# Side-chain replacements in a nanobody against the toxin ParE1/3/4

A leucine on the surface of a helix lay at the heart of this site on the bacterial toxin ParE1/3/4. Alanines and a valine extended it into a nonpolar patch, with acidic residues along the margins. The binder was a nanobody of 121 residues. The structures and binding outcomes described here were all computed, with no experimental measurement behind them.

Target sequence: MSVRGKRVVLRREAVRSIDDAVDHYLQEAGAAVALKFVAALEEAWRHLRDFPSTGALRYGAELTIPGLRFWPLNKFPYLVFYIEREDEVDVLLVLHGSRDIPASLQADA

Starting nanobody: QVQLQESGGGLVQAGGSLRLSCAASGRGSKPYVVGWFRQAPGKEREFVAAIYLKEGSTNYADSVKGRFTISRDNAKNTVYLQMNSLKPEDTAVYYCAALQKPKSYIWYLYWGQGTQVTVSS

Backbone model:
């Protein structure tokens, strides 16, 4: 039986991390890459709305954040970190895969 | 909210030219970037060209470089895509997209409804 979608909600820190990434691409890679990055985010939101349980669980136990999952952006080195809640998909951060993931998640949590 | 309206699509023979327009209207912040994407039946939507409105710098997909030119008319809030030396492979629905950051929202892509471009052999 197919699962109906859950609303995707971004925490303030997720919004800030996205803003930083778009600013980075506008400055360092150009307008085309920034457009593509935001298009990839929209694709990820649609996927997580419909299939929130498909993200990987790698960091949750290590960081003592129950239910923490991540989903990679298509063609970008960024990961969407989120928790599936009862009524929503709770997006905590969007981080470049080269960042210190544990440190970034603990500082925000 | 910004509203985007594409125009200028149509049927043209290979080697021909078309100019697409993307007119922006409505309330809200001025876009940072305006670009064009295209989608042929059964294929993924692909990037074509973009212009950074603050600086006027432009970017193109490799498949259209040297044939397509993106430009703007700030007085009309309109971005153009001049498409020259058209090939059958350019046949697609062309979508205008605007990257904007409203005061109380995160970055959004706003999309037009699309305009059909058909290039016959």

Residues are numbered sequentially along each chain, without an antibody numbering scheme. In the starting model, that central leucine, target L35, met binder V33 from the first binding loop (CDR1), F37 from the framework, and L99 and L109 from CDR3. The binder's CDR2 covered target A31 and A32. At the acidic margins, binder K101 formed a salt bridge with target D19, and binder W111 hydrogen-bonded to target E42.

## Trial 1: A50L

The predicted affinity of the A50L variant, set against the starting design, came out behind. In CDR2, alanine had rested against target A32, and leucine reached A31 and L35 as well. New contacts appeared elsewhere, including a salt bridge from binder E44 to target K75, but binder V33, N59 and L99 lost their packing against target L35, A32 and A34, respectively. The extra bulk probably disturbed the fit of its neighbours.

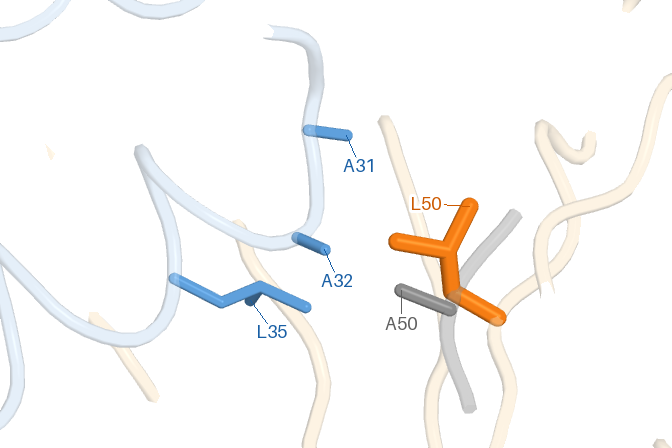
A50L beside target A31, A32 and L35, with the old side chain in gray, the new one in orange and target residues in blue. In every panel, a dashed line is a polar contact in that particular model; the description keeps to bonds found in a majority of the models.

## Trial 2: L109D

With L109D included, the binder was predicted to underperform the starting design by a wide margin. This CDR3 leucine had lain across target L35, V38, A39 and E42, whereas the aspartate variant could not be placed reliably on the target. A likely cause was the cost of burying a short, charged side chain on a nonpolar surface beside another acid.

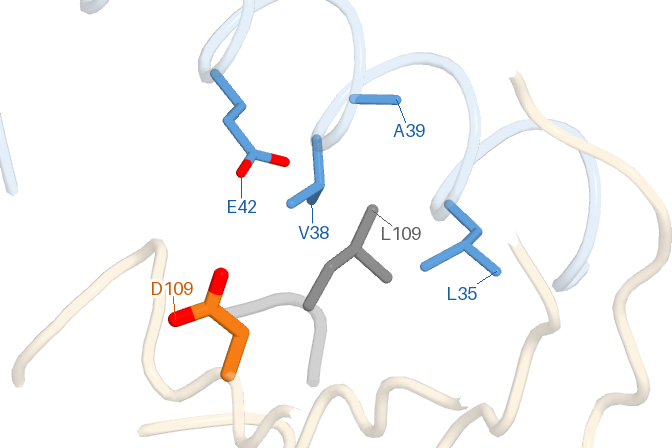
L109D with target L35, V38, A39 and E42.

## Trial 3: A50I

Swapping in A50I left the nanobody a far weaker predicted binder than the starting design. Alanine had fitted against target A32, but isoleucine gave no dependable model of the complex. Isoleucine branches right next to the backbone, which may have made it even harder than leucine to accommodate in a tight space.

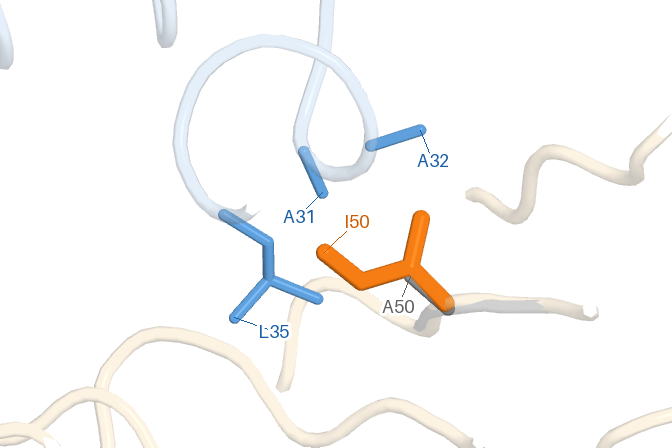
A50I, laid onto the earlier design's pose, with target A31, A32 and L35.

## Trial 4: V33A and Y108R

Modeling suggested that, upon V33A and Y108R, the binder gained affinity over the starting design. In CDR1, valine had contacted target A31 and L35, while alanine only grazed A31. In CDR3, tyrosine had lacked a consistent partner, while arginine formed a salt bridge with target E42. Binder Y52 also picked up target L26, although L99 and L109 each gave up some packing.

Charge pairing, relief of crowding or both could have helped, and neither replacement was tested alone. Both were carried forward.

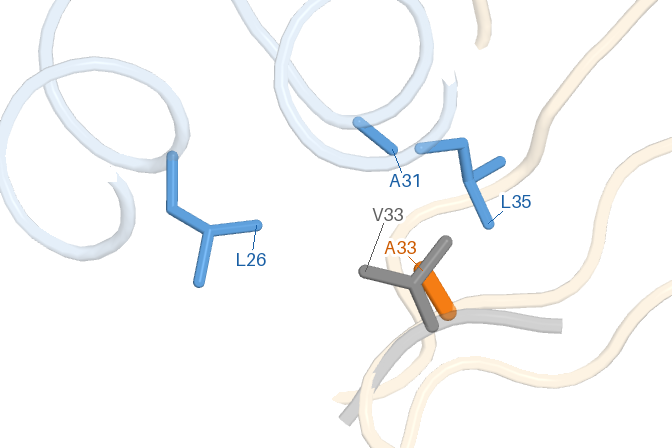
V33A with target L26, A31 and L35.

## Trial 5: I106T

Set against the best design so far, the I106T variant came out ahead in computed affinity. This CDR3 isoleucine, originally against target V15, by now had no stable contact. Threonine packed against target I18 and hydrogen-bonded to D19, and binder F37, K101 and Y105 gained packing with target A39, D19 and L10, respectively.

Threonine carries both a methyl and a hydroxyl, a combination that plausibly suited a spot where a nonpolar residue adjoined an acid. The replacement was kept.

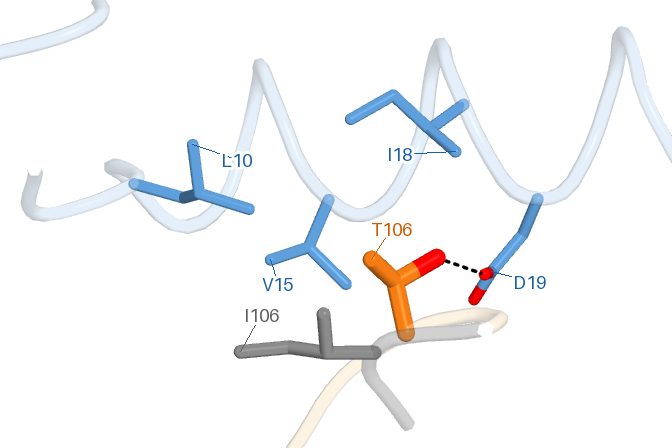
I106T with target L10, V15, I18 and D19.

## Trial 6: L99G

As long as it carried L99G, the binder was expected to underperform the best design so far. Leucine in CDR3 had covered target V38, whereas glycine only brushed L35. Some contacts formed elsewhere, including binder W107 against V38, but binder T106 lost its hydrogen bond to target D19, and F37 and Y52 lost packing. Removing the side chain probably left a gap over the nonpolar patch and loosened the loop.

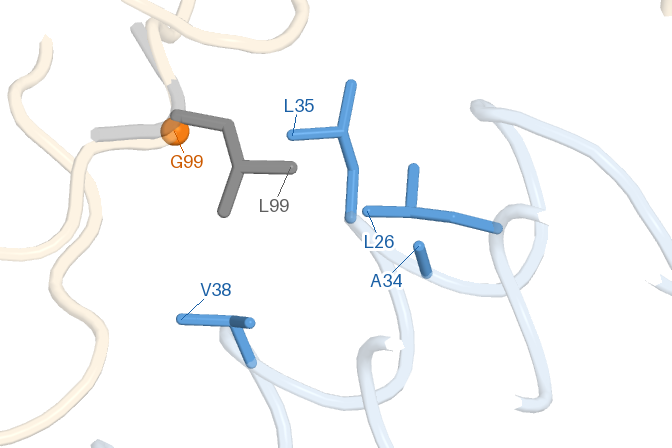
L99G with target L26, A34, L35 and V38.

## Trial 7: T106S and R108N

Swapping in T106S and R108N produced a weaker predicted binder than the best design so far. Serine preserved the hydrogen bond to target D19 but lacked threonine's packing against I18. At binder position 108, both arginine and asparagine merely skimmed target V38 and E42, so the earlier salt bridge had not been a constant feature.

Among other shifts, binder W107 gained a hydrogen bond to target D23, and the backbone of binder L109 lost one to E42. The missing methyl was a plausible cause of the decline, but the paired replacements could not be separated.

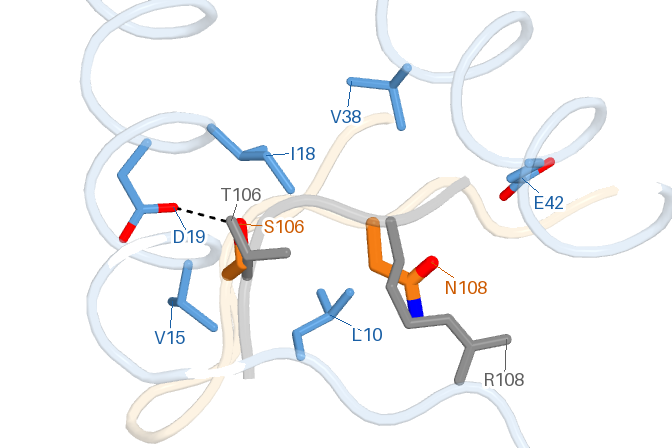
T106S and R108N with target residues including I18, D19, V38 and E42.

## Trial 8: L109E

Modeling suggested that, upon L109E, the binder lost affinity relative to the best design so far. Glutamate kept leucine's packing against target V38 and A39 and its backbone hydrogen bond to E42, and also touched L35. However, its negative charge sat close to that of target E42, and binder F37 and Y52 lost packing. Glutamate's longer chain may have imitated leucine better than aspartate had, while still paying for repulsion and burial of a charge.

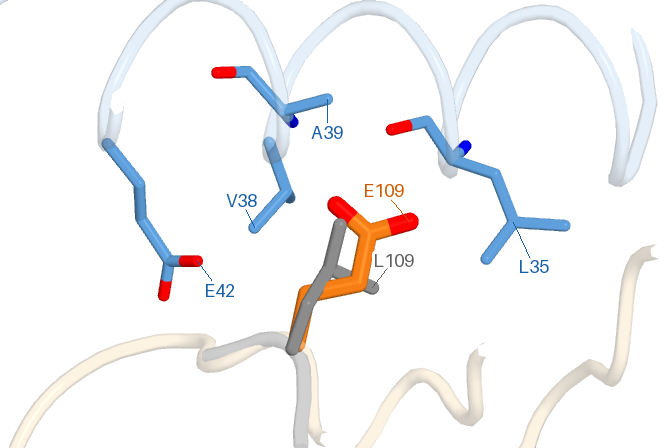
L109E with target L35, V38, A39 and E42.

## Trial 9: Y105E and R108F

The modelled affinity of the variant with Y105E and R108F came out behind that of the best design so far. Tyrosine in CDR3 had leaned on target L10, while glutamate found no lasting partner. Phenylalanine only grazed target V38, where arginine had lightly touched both V38 and E42. Together the replacements made the loop more negative near an acidic surface, which may have mattered more than any individual contact.

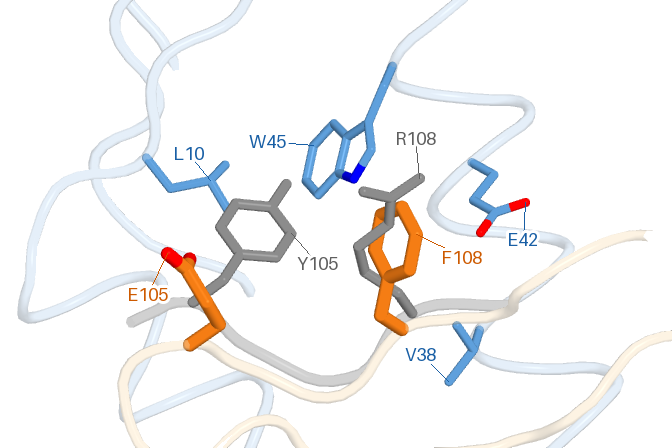
Y105E and R108F with target L10, V38, E42 and W45.

## Trial 10: E55T

With E55T included, the binder was predicted to track the best design so far closely. Neither glutamate nor threonine at this CDR2 position engaged the target consistently, which probably explained why removing the charge mattered so little. The replacement was not carried forward.

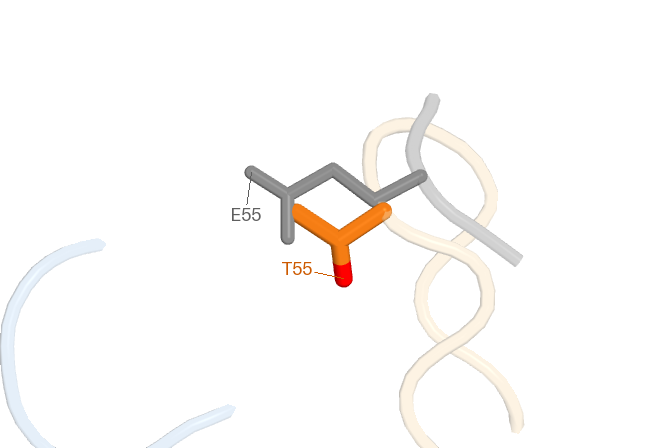
E55T, with no target residue close enough to be drawn.

## Trial 11: K30R

Swapping in K30R left the nanobody about as good a predicted binder as the best design so far. This CDR1 replacement preserved the positive charge, and neither side chain held a contact with the target. Lysine stayed.

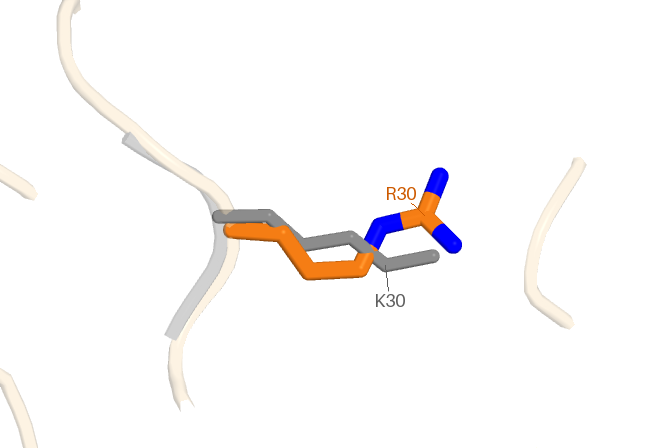
K30R, with no target residue near enough to be shown.

## Trial 12: Y52D

Modeling suggested that, upon Y52D, the binder gained affinity over the best design so far. Tyrosine in CDR2 had simply rested against target A31. Aspartate kept that contact and added a hydrogen bond to the A31 backbone. Backbone amides near the start of a helix often lack partners, and a short carboxylate is well suited to accept a bond from them, which may explain the gain.

The surroundings also adjusted. Binder N59 hydrogen-bonded to target K36, and binder A33 and L99 settled against target A31 and A34, while binder F47 and N59 lost their packing with target A32. Y52D was carried forward.

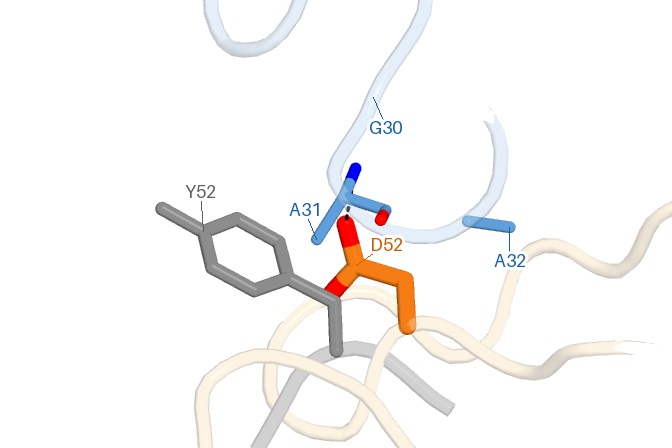
Y52D with target G30, A31 and A32.

## Trial 13: T106G

The computed affinity of the T106G variant, set against the best design so far, came out behind. Threonine's packing against target I18 and hydrogen bond to D19 gave way to faint contact with V15 and D19. The backbone of binder W107 gained a hydrogen bond to D19, but binder Y105 slipped off target L10. Glycine offered neither methyl nor hydroxyl, and its flexibility may have added to the cost.

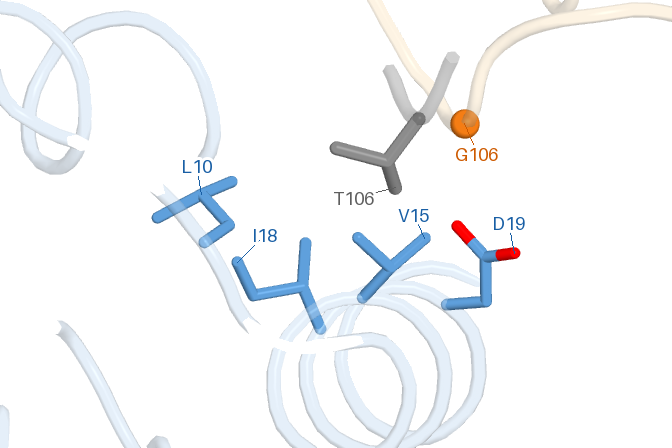
T106G with target L10, V15, I18 and D19.

## Trial 14: Y105V and L109H

As long as Y105V and L109H were included, the binder was expected to fall far short of the best design so far. Valine lost tyrosine's contact with target L10. Histidine still lay across target L35, V38, A39 and E42, and it hydrogen-bonded to E42 and to the backbone of L35 and A39.

The contacts alone did not explain so large a drop. A buried polar ring can lose more by leaving water than it recovers through new bonds, but this trial by itself could not assign the loss to either replacement.

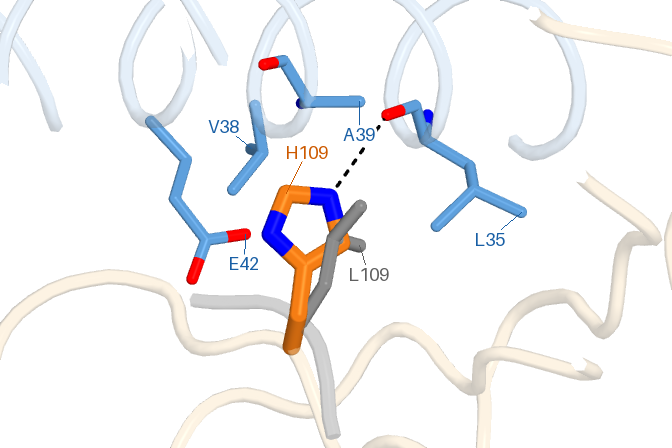
L109H with target L35, V38, A39 and E42.

## Trial 15: L109R

Swapping in L109R made the nanobody a far weaker predicted binder than the best design so far. Arginine formed a salt bridge with target E42, but it gave up leucine's contact with V38 and approached the positive charge of target R46. Binder Y105 also lost target L10. Since both signs of charge had now fared poorly at position 109, nonpolar fit appeared to matter more there than charge pairing.

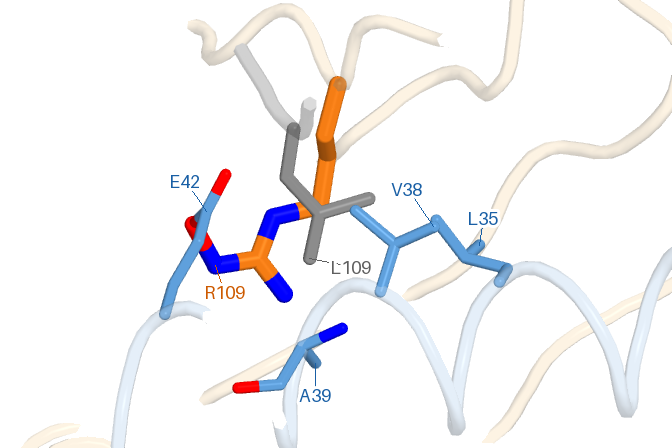
L109R with target L35, V38, A39 and E42.

## Trial 16: A97D

Modeling suggested that, upon A97D, the binder retained roughly the affinity of the best design so far. At the base of CDR3, alanine and aspartate alike made only glancing contact with target L35. The position was perhaps peripheral enough to tolerate a charge. Alanine was kept.

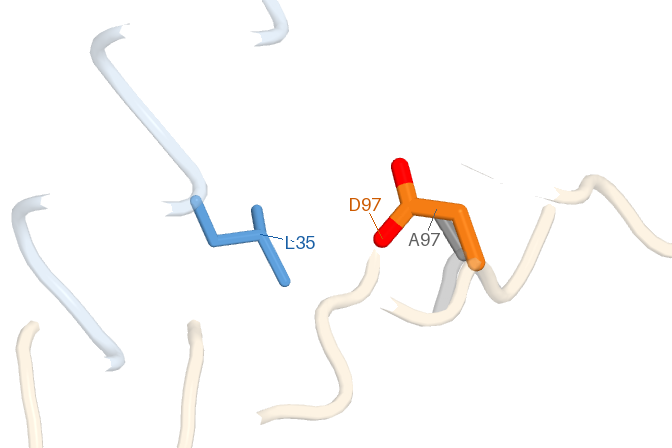
A97D with target L35.

## Trial 17: Y105V

The predicted affinity of the Y105V variant came out about even with the best design so far. Valine made no consistent contact, so tyrosine's packing against target L10 appeared dispensable. Because this trial isolated half of the pair in trial 14, it pointed to L109H as the main source of that large loss. Y105V was not adopted.

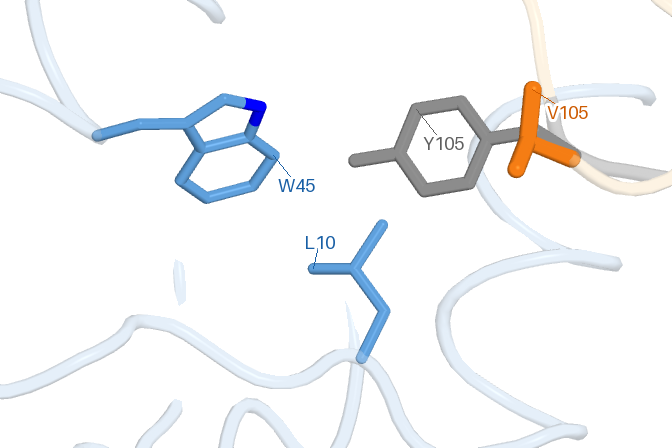
Y105V with target L10 and W45.

## Trial 18: W107D

With W107D included, the binder was predicted to underperform the best design so far. The CDR3 tryptophan had spread across target D19, V22 and L26, whereas aspartate held on to nothing. Its binder neighbours also let go, Y105 of target L10 and T106 of I18 and D19, although binder Y32 gained contact with L26. Losing the broad ring and placing an acid near target D19 probably unsettled this stretch of the loop.

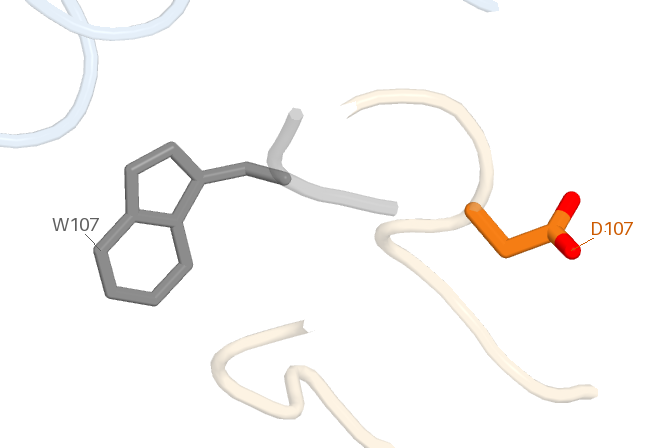
W107D, with the old binder laid onto the new pose and no target residue close enough to be drawn.

## The final design

The best design overall came from trial 12 and carried V33A, Y52D, I106T and Y108R. It was predicted to bind far better than the starting nanobody, and its interface was modelled with confidence.

Final nanobody: QVQLQESGGGLVQAGGSLRLSCAASGRGSKPYAVGWFRQAPGKEREFVAAIDLKEGSTNYADSVKGRFTISRDNAKNTVYLQMNSLKPEDTAVYYCAALQKPKSYTWRLYWGQGTQVTVSS

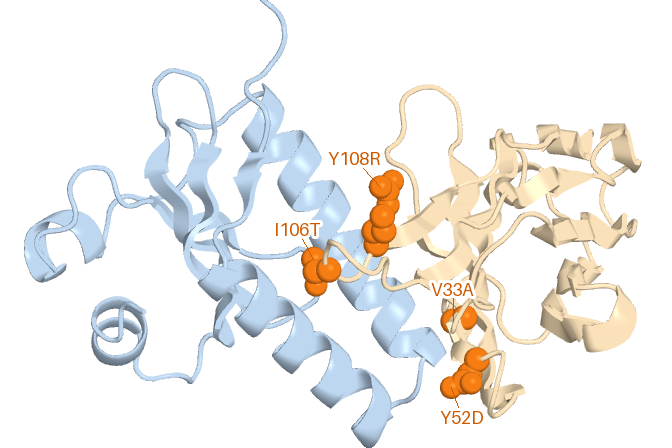
The whole final complex, with the target in pale blue, the binder in pale orange and the side chains that differ from the start as orange spheres.

## What this target wants from a binder

The predictions favored nonpolar cover for the patch around target L35, V38 and A39, supplied by binder L99 and L109 with framework F37 alongside. They also favored the broad ring of binder W107 across target D19, V22 and L26. Near target A31 and A32, short side chains did best: alanine at binder position 50, and aspartate at 52 to accept a backbone hydrogen bond. Alanine at 33 and arginine at 108 were supported only as a pair.

At the acidic margins, the models preferred threonine at binder position 106, where it both touched target I18 and bonded to D19. Binder K101 and W111 paired with target D19 and E42 in the starting and final models, though neither was varied. Binder positions 30, 55 and 97 tolerated the replacements tried, and 105 tolerated valine.

The predictions argued against bulk at binder position 50, glycine at 99 or 106, and aspartate at 107. They argued most consistently against a charged or polar side chain at 109, even one that added a salt bridge or hydrogen bonds.